# Fitting an antibody to a DUF5689 surface

How can an antibody grip a surface where charged side chains lie among greasy ones? Covering hydrophobic atoms is favorable, but stripping water from a charge is costly unless a partner replaces it. Strands and loops of our target, a DUF5689 domain-containing protein from Bacteroidota, pose this problem.

The target sequence: MKKFFILPIGMLFFLYSCDDKEPDAKPNIDLAAESLEFTMEKTGDFEGNVTLTGVVKNVGDAYRSNDGQQTIQLLEKPASGKSMVLVSKKFKDLDAGATLEIEHIVQSWRTSQEFPPSFILRISFDPDLYIDGNPQNDDSNAGNNSIERRGQEINELF

The starting antibody Fv: VH: EVQLQQSGGELAKPGASVKMSCKSSGYSLAGIDIHWAKQAAGAGLEWIGYIDPDTGETAYNAAFKGKATLAADKSSSTAYMAAAALTSEDSAVYYCARDYEYGFDYWGQGTTLTVSS VL: DVLMTQAPLTLPVSLGDQASISCRSSQALRQYYSVAALEWYLQKPGQSPALLIYKVSERASGVPDRFSGSGSGTDFTLKISRVEAEDLGVYYCFQGGTASFTFGGGTKLEIK

Computed backbone of the complex, before any changes:
Amino acid sequence: MKKFFILPIGMLFFLYSCDDKEPDAKPNIDLAAESLEFTMEKTGDFEGNVTLTGVVKNVGDAYRSNDGQQTIQLLEKPASGKSMVLVSKKFKDLDAGATLEIEHIVQSWRTSQEFPPSFILRISFDPDLYIDGNPQNDDSNAGNNSIERRGQEINELF
Amino acid sequence: EVQLQQSGGELAKPGASVKMSCKSSGYSLAGIDIHWAKQAAGAGLEWIGYIDPDTGETAYNAAFKGKATLAADKSSSTAYMAAAALTSEDSAVYYCARDYEYGFDYWGQGTTLTVSS
Amino acid sequence: DVLMTQAPLTLPVSLGDQASISCRSSQALRQYYSVAALEWYLQKPGQSPALLIYKVSERASGVPDRFSGSGSGTDFTLKISRVEAEDLGVYYCFQGGTASFTFGGGTKLEIK
């Protein structure tokens, strides 16, 4: 039934328009560190090259930002001393349900090392840009922004 | 603008305690450690310790264990250092600095502590 | 703890000279699979320290390319290819690769 004129003018044309408008809902930005995987290319019985592969997924609404406000990082966390960024990758857009991937190769991994480091996949943003007051690109769930895995788990690949 | 604003200079008697502050502005403390260093007059920099304001985790230089206590209040973006049982050897400028990814890229202006004899 | 020994303690130069500052650690600073957490700071007269170099050789934002860092293991060097008046002050190396972090004793760069 085409009832453009049952609700004269005001209601029927608003029916086509009204599909659209409460005030735009604030986006629910939720970027998650989804996985940190280790794969091994052996170079000896107890030595190999390890590829770290991190995957971040947008589990909320579409993410849009200025360049450089968000990064994906892989870090090495030693048993003592500072954690160090191995590699980082900036991004500005990530559609709902989309993923981003970051990789780093750890060369000459040895199973015999005592106190091997942990590795971290982390979603981070430039802390200096966070204060710009744009809440529409803020992550609503900080608890899923990182994954840590112990380097001992790499030894299990042998 | 990133800034670490330290509390004003302190004059203390031997045996007293002091608590100084380091207020951060223009950046988020998430993923940031706040470090503290001592510089006595005419001397070099000496690392005291750090605090992670998110977790409360601390680490100290062994020389300052029992002397310094670090704390943080995330809601006010402020880190604190307390020093106890003061002697004239504690007279120094004390700095706070942030550690984000690649070293101490921003420092406070320093707080001068003078312990009278 | 790791002892960081700098040399020289005082480095008099003329403007335009090359300067070289040594920092030696009491043990190797290699930190697993990343570059060592070895940094250089400049403290100009009356100022707070400022970061110059991180990860042995990476210049901090805004640091001119006349500054360069190098080294590995226990031996590290900061070089200034052409000293300018704004470079005067005390240079500190710093290590963050152990459980307790350590500054070097400092090198004062001054004009003769």

All structures and binding effects here are computed rather than measured. Numbering is sequential along each chain.

Initially, the light chain's first loop lies over target E76 and M84, residues from both chains surround target K82, and the heavy chain reaches target V85 and P127. Each variant is made from and compared with the incumbent, the best design so far.

## 1. Light-chain position 39

Light-chain E39 forms a salt bridge with target K82. What happens with E39T?

The edit is predicted to weaken binding and is dropped. The variant cannot be placed reliably, but short, neutral threonine presumably leaves the lysine's charge less well compensated.

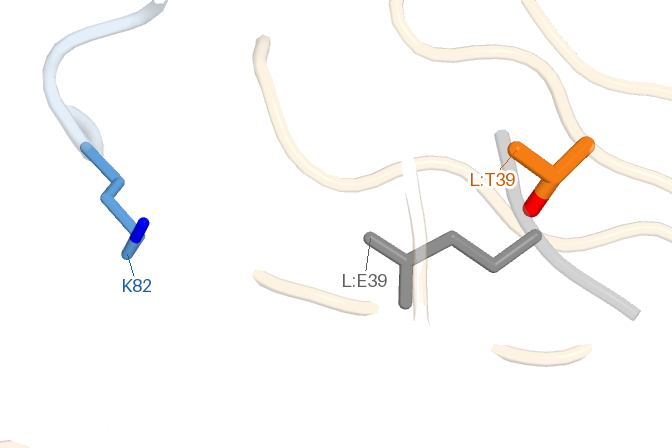
Light-chain E39T beside target K82, with the old side chain gray, the new one orange and the target blue. The close-ups each come from a single predicted structure, whose polar contacts are dashed; the text follows the consensus of the predictions, so the two can differ.

## 2. A tyrosine and two glycines

Heavy-chain Y27 rests on target P127, heavy-chain G103 grazes target K82, and light-chain G97 skims target S80 and G81. How do heavy-chain Y27L and G103W fare with light-chain G97T?

This is a far poorer predicted binder, and the incumbent stays. The pose is uncertain. Enlarging either glycine could crowd the target loop, though no edit is isolated.

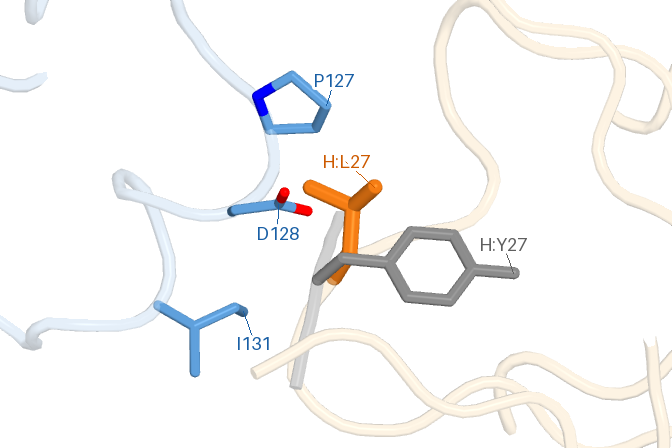
Heavy-chain Y27L, overlaid on the earlier pose, with target P127, D128 and I131.

## 3. Heavy-chain position 103

What if heavy-chain G103D alone puts an acid where glycine brushes target K82?

It is predicted to destabilize the complex greatly and is discarded. No dependable pose emerges. Since tryptophan also appeared in a much poorer variant, this position may need glycine's smallness or backbone freedom.

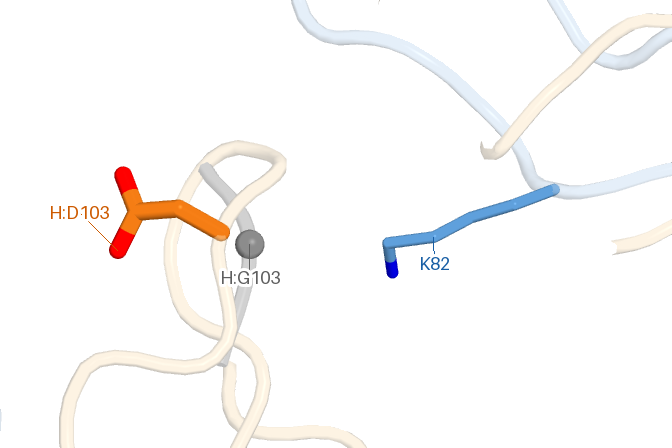
Heavy-chain G103D beside target K82.

## 4. A serine and two tyrosines

Heavy-chain S28 makes a backbone hydrogen bond with target P127, and heavy-chain Y102 leans on target V85. Light-chain Y33 hydrogen-bonds to target E76 and Q113 and covers target V106, W109 and P117. What follows from heavy-chain S28T and Y102N plus light-chain Y33P?

The combination is predicted to be harmless, but without a gain it is not kept. Threonine meets target F125, asparagine finds no steady partner, and proline still touches target E76, V106 and P117. A new hydrogen bond from light-chain Y32 to the target S108 backbone may offset the losses.

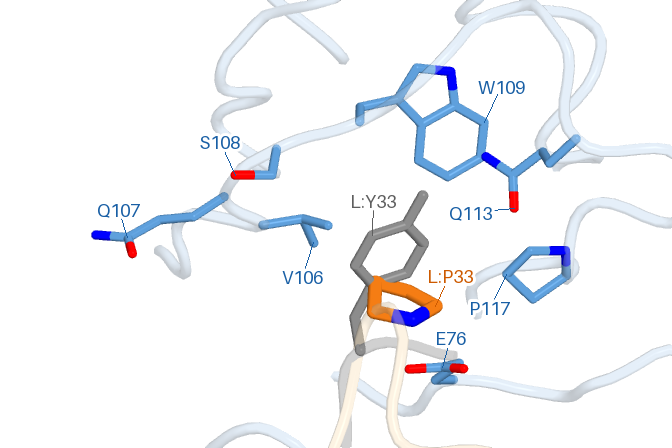
Light-chain Y33P with target E76, V106, S108, W109 and P117.

## 5. Heavy-chain positions 26 and 102

Heavy-chain G26 skirts target P127 and D128, while heavy-chain Y102 contacts target V85. Do the charges of G26K and Y102D matter?

Predicted binding hardly changes, so the incumbent remains. Lysine grazes target Y130, aspartate meets target M84, and heavy-chain Y100 loses its hydrogen bond to target S124. The ring of heavy-chain Y102 again seems dispensable.

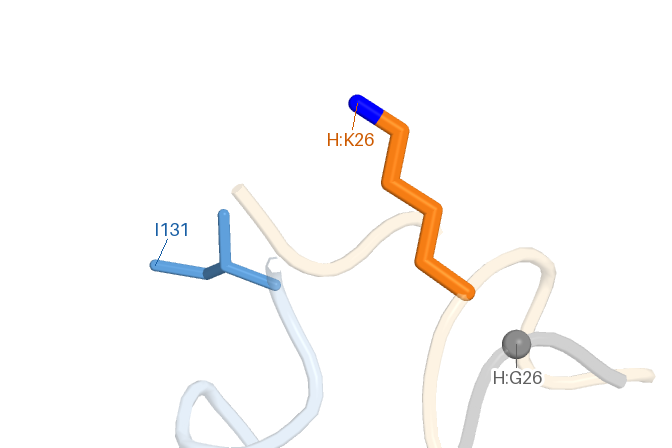
Heavy-chain G26K with target I131.

## 6. Light-chain position 101

Light-chain F101 lies against target G81 and K82. What does one added hydroxyl, F101Y, do?

It is predicted to be harmful, and phenylalanine stays. Tyrosine makes only glancing contact with both residues, perhaps because accommodating the hydroxyl displaces the ring.

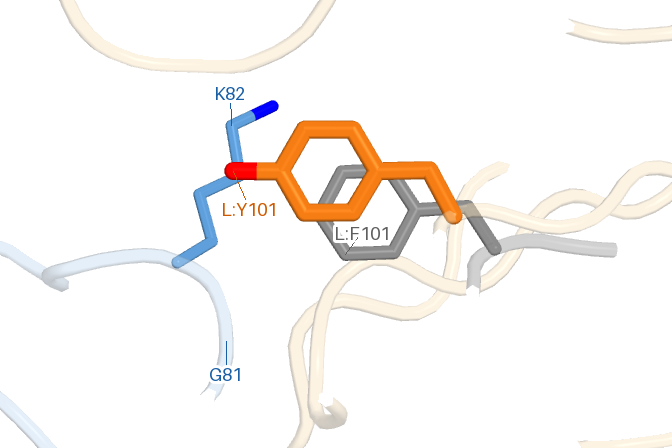
Light-chain F101Y beside target G81 and K82.

## 7. One edit in each chain

Suppose heavy-chain Y102F alters the ring on target V85 while light-chain E39S replaces an acid paired with target K82. What would you expect?

The pair is predicted to weaken binding and is set aside. The geometry is unresolved, but the resemblance to light-chain E39T makes the missing salt bridge the likelier cause.

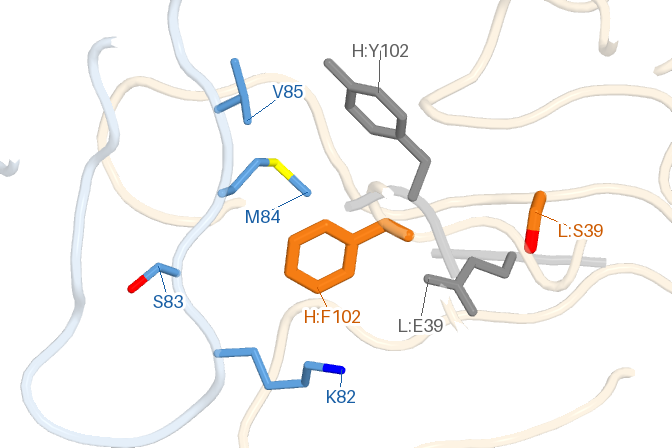
Heavy-chain Y102F and light-chain E39S with target K82, S83, M84 and V85.

## 8. Light-chain position 31

Light-chain Q31 has no consistent target contact. Does Q31Y make a difference?

It gives a poorer predicted binder, which is not retained. With no trustworthy pose, contacts cannot explain the result.

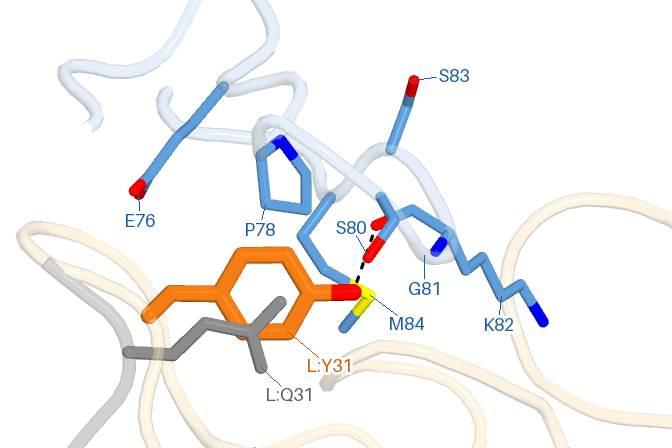
Light-chain Q31Y with target E76, P78, S80 and M84.

## 9. Light-chain positions 37 and 101

Light-chain A37 touches target M84, and light-chain F101 flanks target G81 and K82. How does the site respond to A37E with F101H?

The predicted complex is less stable, so neither edit survives. Placement is uncertain, but either edit could spoil a nonpolar contact by introducing polarity.

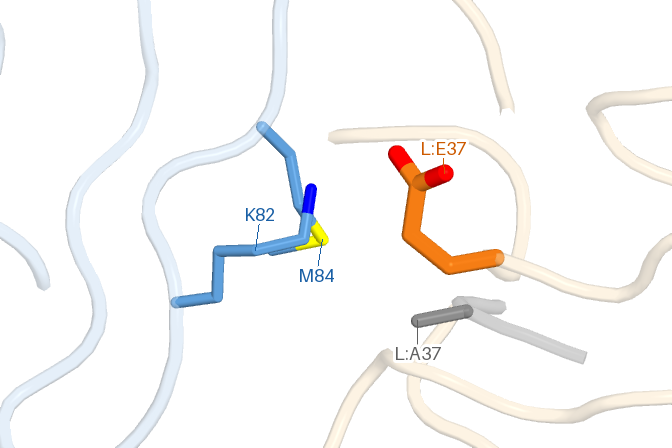
Light-chain A37E with target K82 and M84.

## 10. Heavy-chain position 101

Heavy-chain E101 hydrogen-bonds to target Q73 and presses on target V85. What comes of E101S?

The edit is predicted to strengthen binding, and this variant becomes the incumbent. Serine settles against target M84, while heavy-chain Y100 gains packing and a backbone hydrogen bond with target R122. The smaller, uncharged residue may let the loop seat better, despite some lost light-chain contacts.

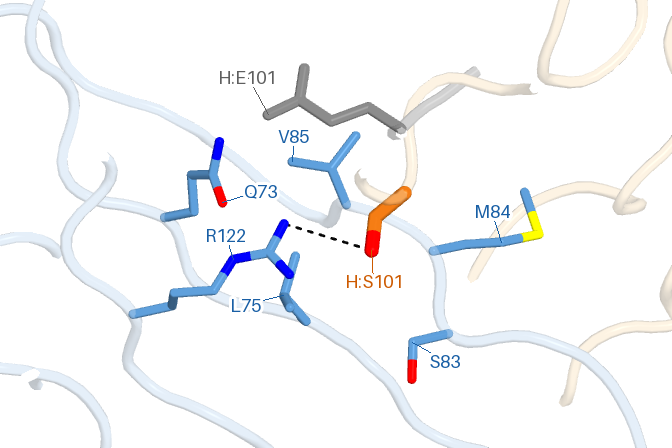
Heavy-chain E101S with target Q73, M84, V85 and R122.

## 11. Light-chain position 36

Light-chain A36 only brushes target M84. How much can A36N matter?

It is predicted to be very harmful, and alanine stays. No reliable pose shows why, though a larger, polar side chain might distort the antibody loop.

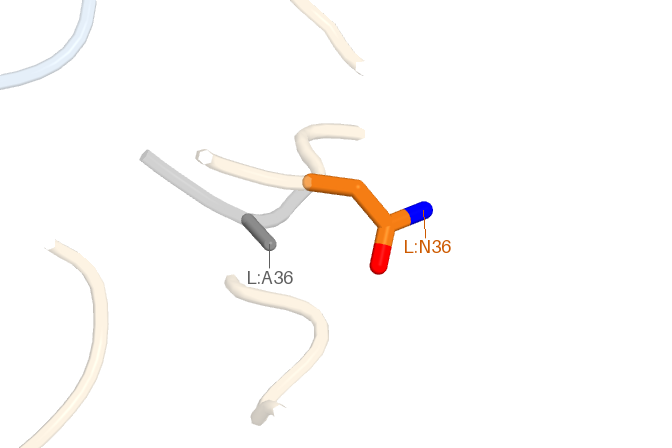
Light-chain A36N, with no target residue near enough to draw.

## 12. Two small residues

Heavy-chain G26 lightly touches target P127 and D128, as light-chain A99 does target S80 and G81. What about heavy-chain G26V with light-chain A99R?

Together they are predicted to stabilize the complex, and both are carried forward. Valine has no lasting contact, whereas arginine lies against target S80 and shares a backbone hydrogen bond with it. Light-chain T98 loses its bond to target G81. This revised grip may explain the gain, but neither edit is tested alone.

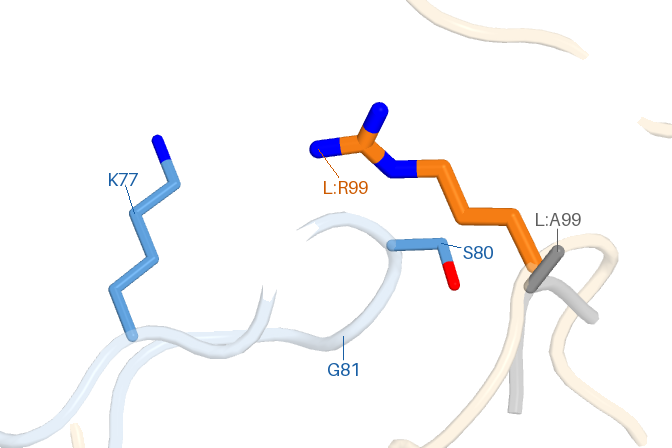
Light-chain A99R with target K77, S80 and G81.

## 13. Light-chain position 94

Light-chain F94 sits against target K82. What happens when F94L exchanges one hydrophobe for another?

Predicted binding weakens sharply, and the ring is retained. Although the pose is doubtful, an aromatic face plausibly supports lysine's hydrocarbon chain or positive charge better than leucine can.

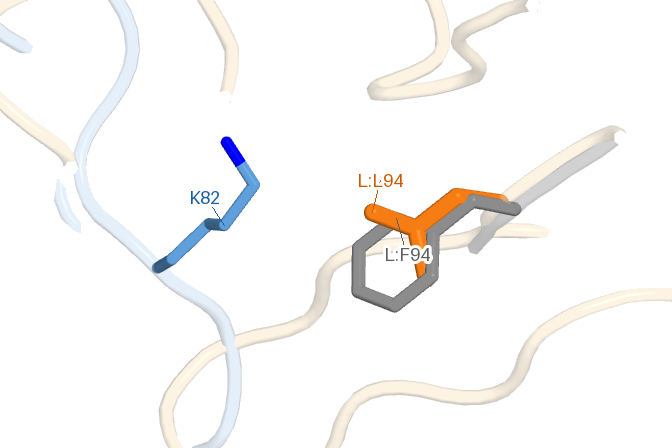
Light-chain F94L, overlaid on the earlier pose, beside target K82.

## 14. The first loop of each chain

Heavy-chain G31 grazes target R122, light-chain Y32 now touches target Q113, and light-chain V35 has no steady partner. Where do heavy-chain G31S and light-chain Y32F and V35G lead?

The trio is predicted to be helpful and defines the new incumbent. In a shifted pose, the serine's backbone hydrogen-bonds to target R122, phenylalanine covers target P78 and M84, and glycine skims that methionine. Light-chain R30 also bonds to target S80. Better loop seating is plausible, though the credit cannot be divided.

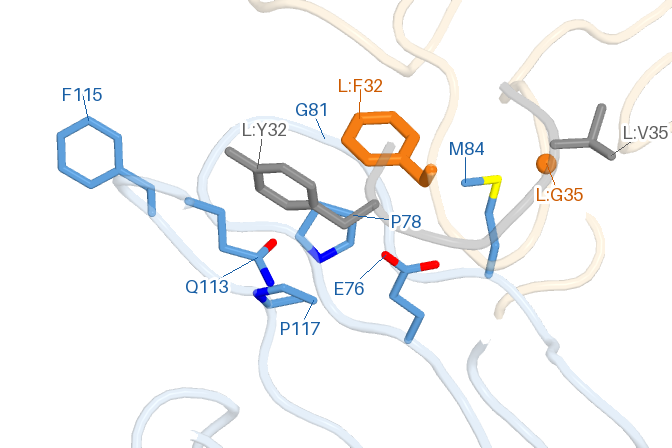
Light-chain Y32F and V35G with target E76, P78, M84 and Q113.

## 15. Three hydroxyl-bearing residues

Heavy-chain Y100 lies along target R122 and S124. Light-chain Y33 reaches target W109, Q113 and P117, and both it and light-chain S34 hydrogen-bond to target E76. What results from heavy-chain Y100Q with light-chain Y33L and S34A?

The variant is a much poorer predicted binder and is dropped. The pose moves, and backbone hydrogen bonds persist at all three positions. However, glutamine loses the packing, leucine forfeits target W109, Q113 and P117 while reaching F119, and alanine lacks the side-chain bond to target E76. These side-chain losses probably add up.

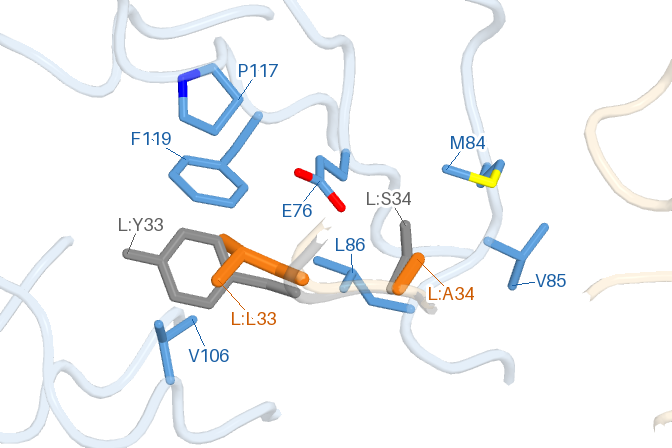
Light-chain Y33L and S34A with target E76, M84, L86, V106 and F119.

## 16. Rearranging charges

Heavy-chain E57 grazes target K77, light-chain G35 brushes target M84, and light-chain K55 hydrogen-bonds to the target V85 backbone. How do heavy-chain E57D and light-chain G35D and K55A compare?

They are predicted to destabilize the complex severely, and none is kept. The lysine's bond disappears, neither aspartate gains a firm partner, and heavy-chain S101 leaves target L75, S83 and M84. New hydrogen bonds elsewhere apparently cannot compensate.

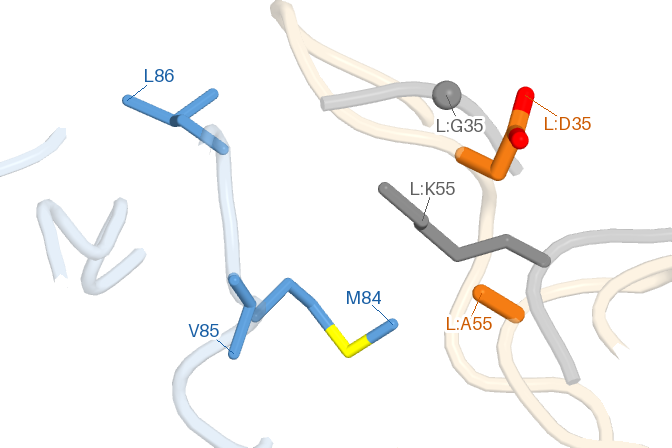
Light-chain K55A and G35D with target M84, V85 and L86.

## 17. Charges in place of rings

Heavy-chain Y27 now lacks steady contact, while light-chain Y33 still spans target E76, V106, W109, Q113 and P117. What do heavy-chain Y27K and light-chain Y33D bring?

Binding is predicted to weaken, leaving the incumbent in place. The pose shifts, and lysine finds no partner. Aspartate keeps the backbone bond to target E76, touches V106 and bonds to H104, but abandons the rest. Charge may suit this largely hydrophobic patch less well than tyrosine or proline does.

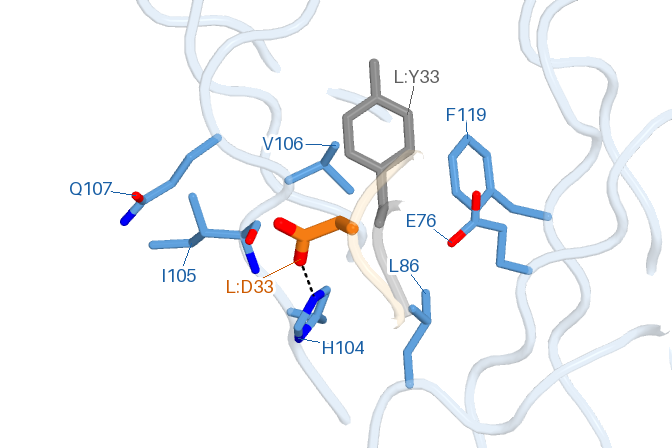
Light-chain Y33D with target E76, H104, V106 and F119.

## What this target wants

The best design overall is variant 14, a far better predicted binder than the start. It carries heavy-chain G26V, G31S and E101S with light-chain Y32F, V35G and A99R.

Its sequence: VH: EVQLQQSGGELAKPGASVKMSCKSSVYSLASIDIHWAKQAAGAGLEWIGYIDPDTGETAYNAAFKGKATLAADKSSSTAYMAAAALTSEDSAVYYCARDYSYGFDYWGQGTTLTVSS VL: DVLMTQAPLTLPVSLGDQASISCRSSQALRQFYSGAALEWYLQKPGQSPALLIYKVSERASGVPDRFSGSGSGTDFTLKISRVEAEDLGVYYCFQGGTRSFTFGGGTKLEIK

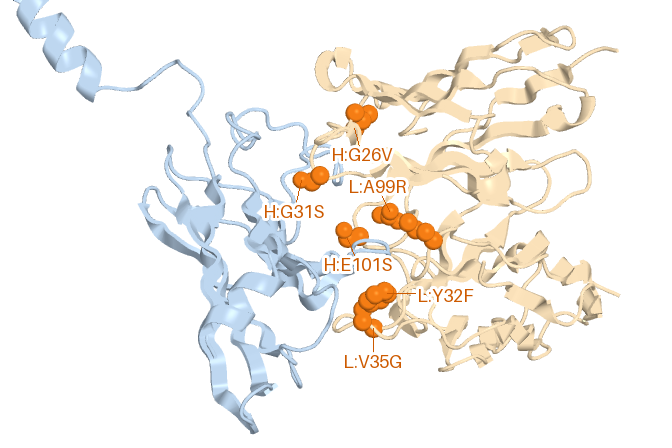
The final complex, with the target pale blue, the binder pale orange and side chains changed from the start as orange spheres.

The predictions favor surrounding target K82 with acids, light-chain E39 and heavy-chain D99, and with phenyl rings, light-chain F94 and F101. Nearby, they favor a largely nonpolar residue at light-chain 33 over target V106 and P117. Light-chain S34 and K55 donate hydrogen bonds to target E76 and V85, and heavy-chain Y100 lies along target R122, although their importance is inferred from combined edits.

Small, neutral serine is preferred to glutamate at heavy-chain 101. Light-chain F32 and R99 and heavy-chain S31 add contacts within favorable combinations, while heavy-chain 102 appears tolerant. For predicted binding, avoid enlarging heavy-chain G103 or light-chain A36, placing tyrosine at light-chain 31, or disturbing the acids and rings around target K82.